User: The target is a YmaF family protein from a Bacillota bacterium.

Target sequence: MREKYTKHVHAYGTRVSFVRDHDHLMLGVSGTPRPLSGNDHDHMISGRTTFDAGHFHTYSVSTGPSVRIWHTQHIHYYEGETDVALEHKHSFADNTERAPYDTSPYDTSYD

Starting nanobody, numbered sequentially along the chain: QVQLAETGGGLVQPGGARTLSCAASESISDFSGLGWYRQAPGKPRELVAEINRVGITEYGDSLKGRFTISRDNAANTVNLQMNNLAPEDTALYYCNAKRVRNYKLYDYWGQGTQVTVSS

Folding the sequences together gives this model.
């Protein structure tokens, strides 16, 4: 038996808060789905920011649950703060790019 | 209330080019996604292009790299450059903006602008 969501990941991209006269971009691909109650799921968003102002930060957060945007497409909200680098950190809040729900209809065409 | 206004539609010859523009009543930097969809008569609305806050783009499968989405934060517009247009591109083109807050989707649409490709 396959989990409904094991086949997908989400691309993401956002700009972190402006702190100490600079910011960074967070760009990447989420982890695979992690089950939540109600046949829902979330993902991990983790990685390194772009290298700006002579440094980068790391980040690691869980998304919220799926948010349906069309019959077969969904996104996830995420927010948090980077780890500290050079005595500061940045905040961020955004949503992922879309991915399909893995919902294959039951095939009843034999009748 | 978010209002989106499309301009740039009209009649174009096959192989021609057209730029659509969408002006928003609120800052486009507040939206997580901005895009263009199209609908031909008798067909479902389909994605043409979408761009997020950092410039990651997504395009519909059938466009073959002929269309380019961009945003202009200073002009507060999202634009669609369409090249090498074919009769299959004839449709009503809609601007779309998405905002997700507290796990709820807010989805805003313009009235649409017609693009007609004919010989």
């Amino acid at each position: 038996m396959r989990e409904k969501y094991t086949k997908h990941v989400h691309a993401y991209g956002t700009r972190v808060s402006f702190v100490r006269d600079h910011d960074h971009l967070m760009l990447g691909v989420s982890g695979t789905p992690r089950p939540l109650s109600g046949n829902d799921h979330d993902h991990m968003i983790s990685g390194r920011t772009t290298f700006d102002a002579g440094h980068f930060h790391t980040y690691s957060v869980s998304t919220g649950p799926s948010v349906r945007i069309w019959h077969t497409q969904h996104i996830h909200y995420y927010e948090g703060e980077t780890d500290v680098a050079l005595e500061h950190k940045h905040s961020f809040a955004d949503n992922t790019e879309r991915a399909p729900y893995d919902t294959s209809p039951y095939d009843t065409s034999y009748d | 209330q978010v209002q989106l206004a499309e301009t740039g539609g009209g009649l174009v010859q096959p192989g021609g080019a057209r730029t659509l523009s969408c002006a928003a009543s609120e800052s486009i930097s507040d939206f997580s996604g901005l895009g263009w969809y199209r609908q031909a008569p008798g067909k479902p609305r389909e994605l043409v292009a979408e761009i997020n806050r950092v410039g990651i783009t997504e395009y519909g499968d059938s466009l073959k790299g002929r269309f380019t989405i961009s945003r202009d934060n200073a002009a507060n517009t999202v634009n669609l450059q369409m090249n090498n247009l074919a009769p299959e591109d004839t449709a009503l083109y809609y601007c779309n903006a998405k905002r997700v807050r507290n796990y709820k989707l807010y989805d805003y649409w313009g009235q649409g602008t017609q693009v007609t490709v004919s010989s």

Model: All structures and outcomes here come from computation, not from experiment.

User: The first trial swaps the binder's V to S at position 54 in CDR2 and L to V at position 105 in CDR3. What happens?

Model: The pair is computed to be unfavorable. Neither design has a reliable placement on the target, so contacts cannot explain why. The starting nanobody remains the parent, the best design so far.

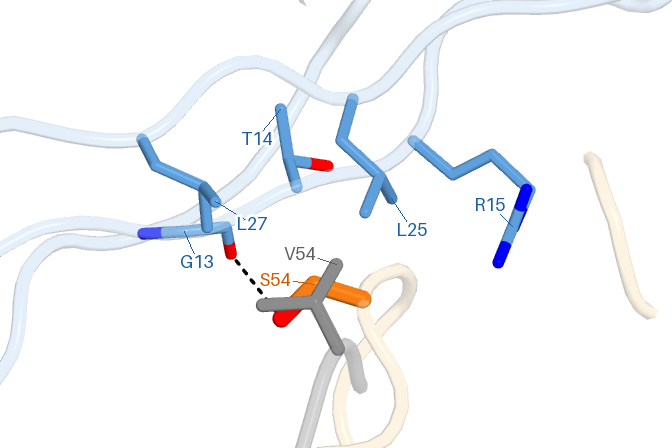
V to S at position 54 near target G13, T14 and L27, with the old side chain gray, the new one orange and target residues blue. Each close-up shows one of several predicted models, with close polar atoms joined by dashes; the description keeps to bonds found in a majority of the models.

User: What about V to I at position 54 with N to F at position 102 in CDR3?

Model: The computed effect is neutral, and the parent stays. Both side chains become more hydrophobic, but the binding mode remains uncertain.

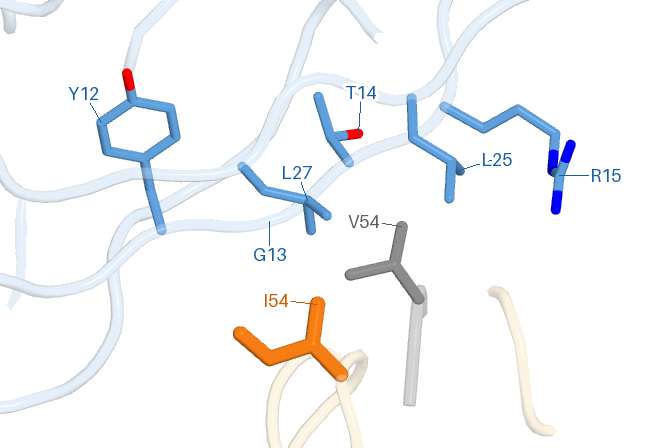
V to I at position 54, near target G13, T14 and L27.

User: And V to H at position 54 with Y to D at position 103 in CDR3?

Model: These swaps are computed to be unfavorable. Both add polarity, but without a dependable model of the complex, the cause is unclear.

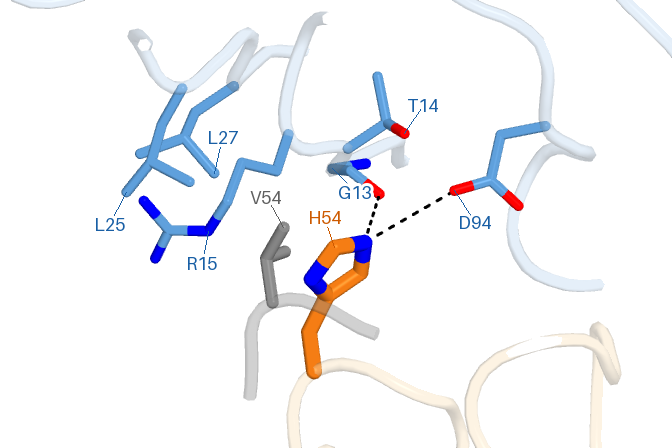
V to H at position 54, near target T14, L27 and D94.

User: Next come I to L at position 56 in CDR2 and K to G at position 98 in CDR3.

Model: Together they are computed to be favorable, and both enter the parent. The nanobody now takes a credible position, with its L56 grazing target Y12 and G13 and its G98 making no lasting contact. Removing a long, charged lysine may help CDR3 settle, though either swap could be responsible.

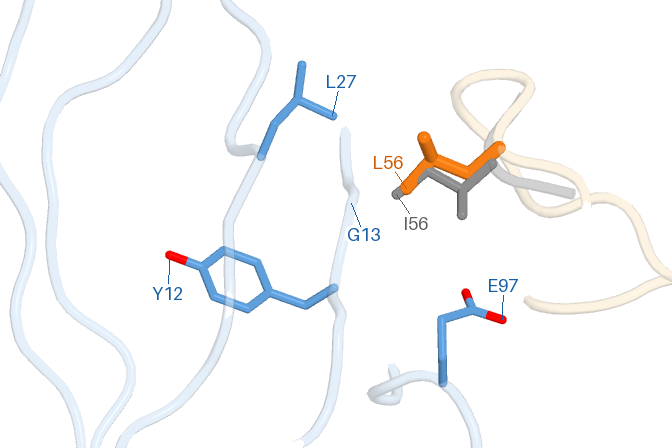
I to L at position 56, beside target Y12, G13, L27 and E97.

User: How do E to Y at position 50 in CDR2 and Y to V at position 103 fare?

Model: They are computed to be unfavorable. In the parent, binder E50 forms a salt bridge with target R98, despite lying near the like-charged E97, and binder Y103 rests against target G64 and Y77. The variant has no reliable placement, plausibly because it gives up the charge, the aromatic ring or both.

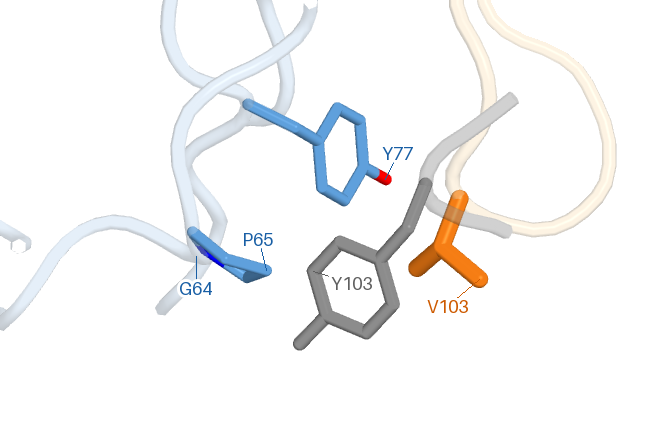
Y to V at position 103, overlaid on the parent's pose, with target G64, P65 and Y77.

User: What of S to D at position 32 in CDR1 with V to M at position 100 in CDR3?

Model: This combination is also computed to be unfavorable. The parent's S32 hydrogen-bonds to target N95, and its V100 sits against target Y77 and N95. With the swaps, the binding mode becomes uncertain. The added charge or the longer methionine may fit poorly here.

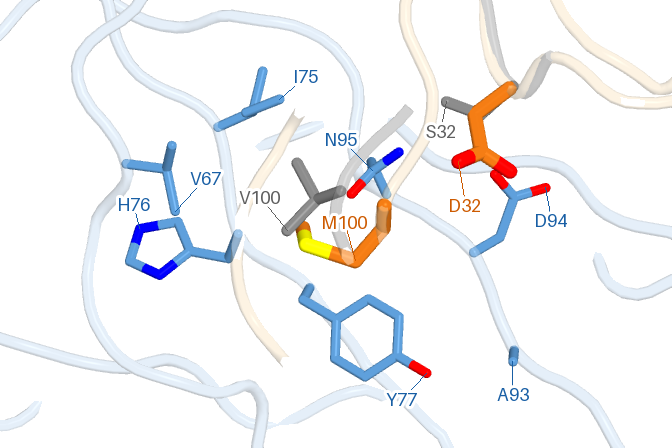
S to D at position 32 and V to M at position 100, overlaid on the parent's pose, near target Y77, D94 and N95.

User: What does G to R at position 33 in CDR1 do?

Model: It is computed to be strongly favorable and is carried forward. The glycine has no stable contact, whereas the arginine reaches target N95. Binder Y103 gains a hydrogen bond and packing with target E79, and binder L105 meets target I75, although binder V100 loses N95. Filling this space seems to outweigh placing a positive charge near target R98.

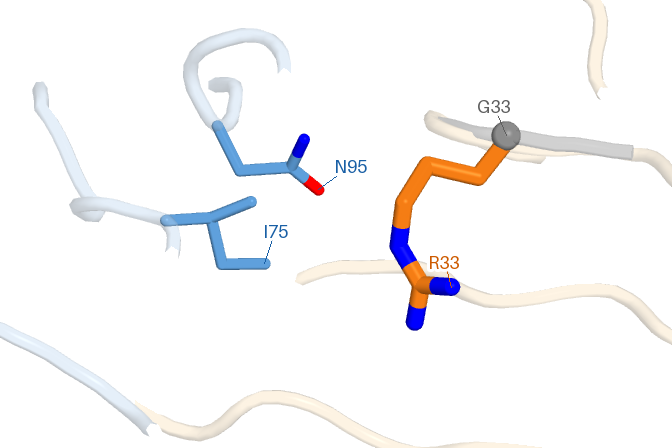
G to R at position 33, with target I75 and N95.

User: Suppose E to Y at position 50 comes with V to P at position 100.

Model: The computed result is unfavorable. Binder Y50 hydrogen-bonds to target E97, but the salt bridge to R98 is gone. Binder P100 keeps target Y77 and adds D94, while framework Y37 loses target W70 and R98. Both trials that remove E50 suffer, which suggests its salt bridge matters, but neither isolates it.

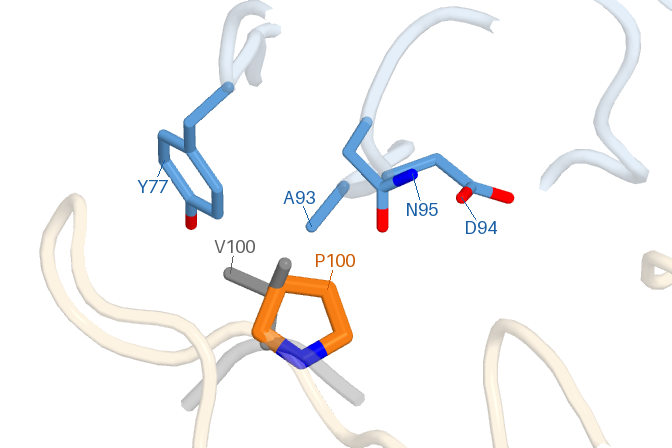
V to P at position 100, with target Y77, A93, D94 and N95.

User: And L to G at position 56?

Model: That swap is computed to be unfavorable. The parent's L56 now lies against target E97, a contact that glycine cannot maintain. New packing between binder S32 and target D94 apparently does not compensate for the missing side chain.

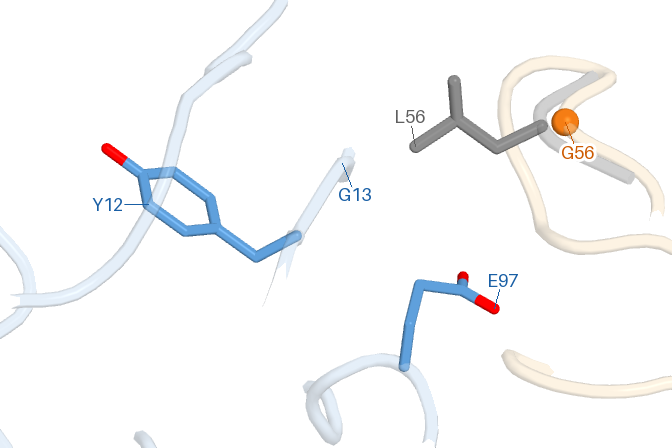
L to G at position 56, with target Y12, G13 and E97.

User: How about S to G at position 32?

Model: This one is computed to be favorable, so G32 joins the parent. Serine's hydrogen bonds to target D94 and N95 give way to a glancing contact. Elsewhere, binder R33 gains packing with target I75, binder V100 with target A93, and binder R53 hydrogen-bonds to target T14. R33 also leaves the vicinity of target R98. Glycine may let the loops seat better, even though binder R45 loses target W70 and binder Y103 loses a hydrogen bond to target E79.

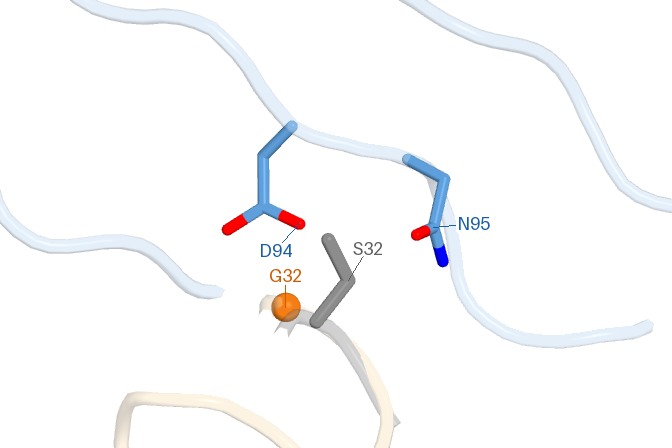
S to G at position 32, beside target D94 and N95.

User: What follows from V to I at position 54 with T to A at position 57, both in CDR2?

Model: The pair is computed to be unfavorable. Isoleucine touches target G13, T14 and L27 just as valine does, and binder position 57 has no persistent contact either way, so the contacts leave this result unexplained.

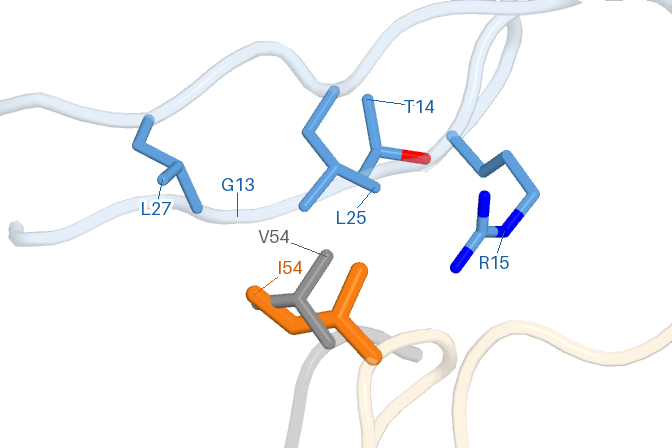
V to I at position 54, with target G13, T14 and L27.

User: And G to S at position 32 with V to A at position 54?

Model: These are computed to be strongly unfavorable. Serine regains its hydrogen bonds to target D94 and N95, while alanine keeps target G13 and T14 but falls short of L27. Binder R33, R53 and V100 lose contacts with target N95, T14 and A93, respectively. Undoing the helpful glycine probably explains part of the drop, and lost hydrophobic packing may add to it.

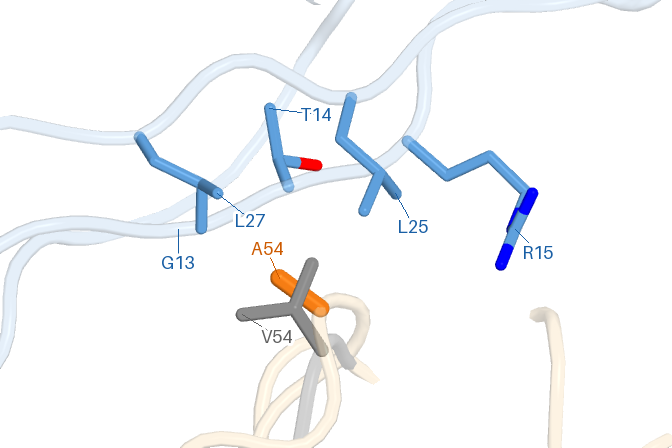
V to A at position 54, with target G13, T14 and L27.

User: What about G to E at position 32?

Model: The computed effect is strongly unfavorable. Where glycine only brushes target D94 and N95, glutamate meets target I69 and forms a salt bridge with R98, with the nanobody docked differently. The parent's arrangement probably cannot accommodate a large acidic side chain beside target D94.

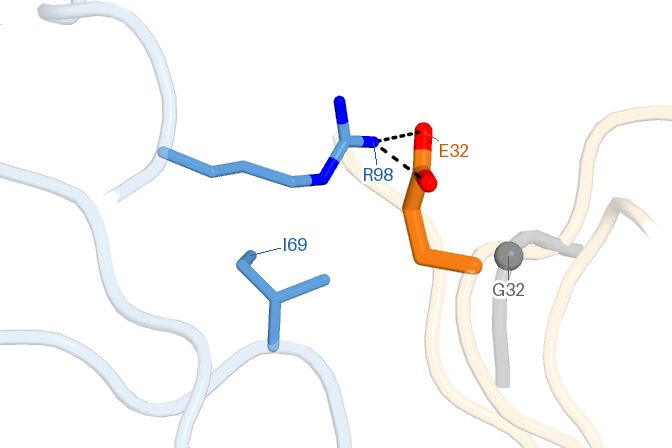
G to E at position 32, with the parent overlaid on the new pose, near target I69 and R98.

User: How does R to I at position 101 in CDR3 turn out?

Model: It is computed to be unfavorable. The arginine only skims target E79, and isoleucine holds no contact. Yet binder R53, L56 and V100 lose their contacts with target T14, E97 and A93, respectively, so R101 may support the interface indirectly through loop shape or charge.

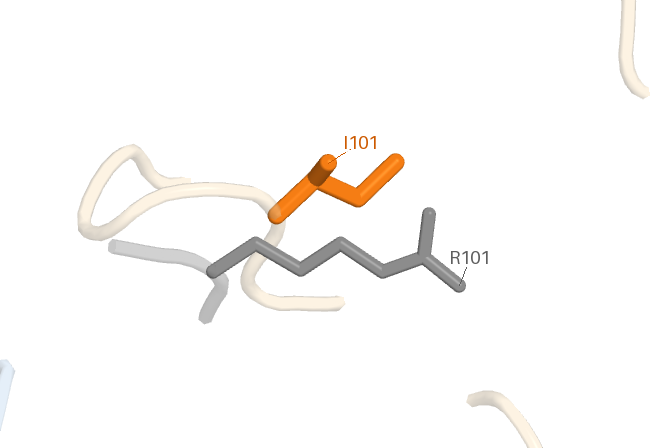
R to I at position 101, with no target residue close enough to draw.

User: And N to F at position 102 by itself?

Model: The swap is computed to be neutral and is not kept. Either residue makes only light contact with target E79, so the ring appears to find little to bury itself against.

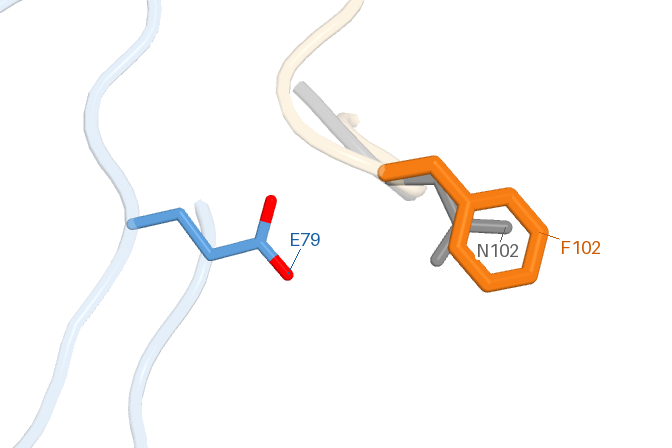
N to F at position 102, beside target E79.

User: What does Y to D at position 103 do alone?

Model: Aspartate is computed to be unfavorable there. The tyrosine packs against target Y77 and E79 and makes backbone hydrogen bonds to both. Aspartate retains only the Y77 packing, and contacts with target T14, E97 and A93 disappear elsewhere. A short acid likely covers this strand poorly and may repel E79.

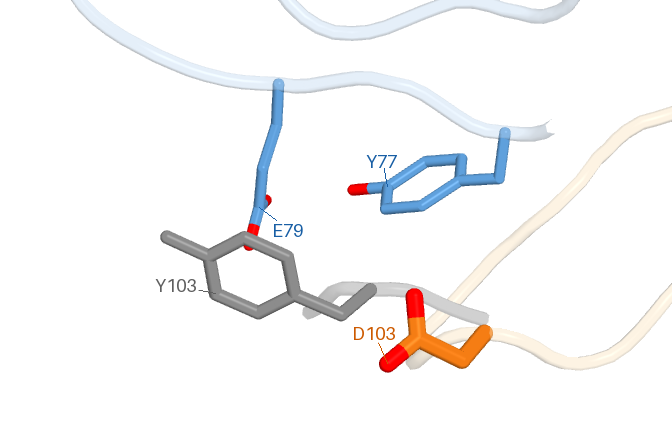
Y to D at position 103, with target Y77 and E79.

User: What about E to A at position 58 in CDR2 with Y to F at position 103?

Model: The two are computed to be favorable and pass into the parent. Phenylalanine preserves the packing and backbone hydrogen bonds with target Y77 and E79, suggesting that the hydroxyl is dispensable. Alanine gives up glutamate's packing and salt bridge with target R98, and binder R53 loses its hydrogen bond to target T14. These contacts do not explain the gain, and neither swap can be credited alone.

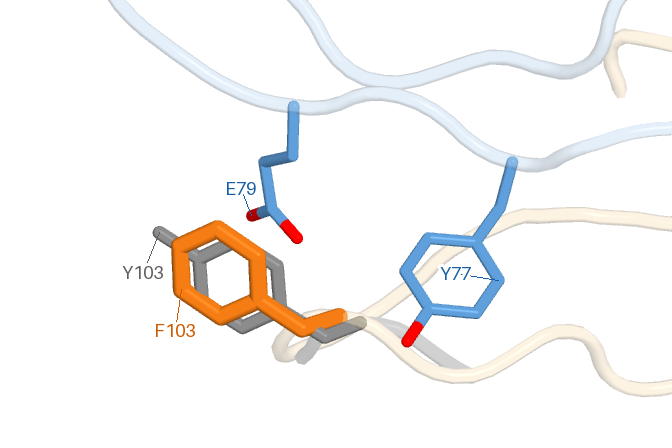
Y to F at position 103, with target Y77 and E79.

User: And V to I at position 54 on its own?

Model: It is computed to be unfavorable. Isoleucine keeps target G13 and T14 but loses L27, although binder R53 regains its hydrogen bond to T14. In this binding mode, valine's size seems to fit the site better.

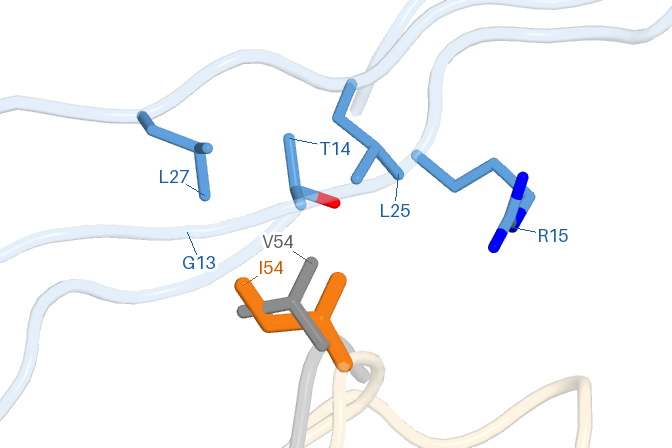
V to I at position 54, beside target G13, T14 and L27.

User: Which design is best overall?

Model: The best is the current parent: QVQLAETGGGLVQPGGARTLSCAASESISDFGRLGWYRQAPGKPRELVAEINRVGLTAYGDSLKGRFTISRDNAANTVNLQMNNLAPEDTALYYCNAGRVRNFKLYDYWGQGTQVTVSS

It carries G32, R33, L56, A58, G98 and F103. Relative to the start, this set is computed to be strongly favorable, with a confidently predicted interface.

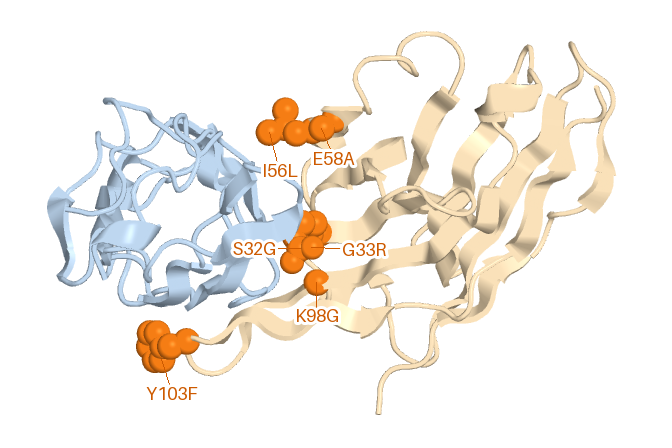
The whole final complex, with the target pale blue, the binder pale orange and side chains that differ from the start as orange spheres.

User: What does this target want from a binder?

Model: The predictions favor a CDR3 that lays hydrophobic side chains across the target's strands. An aromatic at 103 covers target Y77 and E79, supported by backbone hydrogen bonds from binder 102 and 103. Binder V100 meets target Y77 and A93 through N95, and binder L105 meets target V67, I75 and N95. In CDR1, they favor glycine at 32 beside a long arginine at 33 that reaches target I75 and N95.

In CDR2, the preference is for valine at 54 against target G13, T14 and L27, and leucine at 56 against target E97. Modelled salt bridges join binder E50 to target R98 and binder R53 to target D94. Binder N52 and Y37 hydrogen-bond to target E97 and R98, respectively, while framework E46 and L47 cover target W70.

The predictions argue against acids at binder 32 or 103, resizing V54, removing the side chain at 56 and putting isoleucine at 101, and less certainly against replacing E50. They appear to reward the fit of the loops as a whole more than any one added hydrogen bond or salt bridge.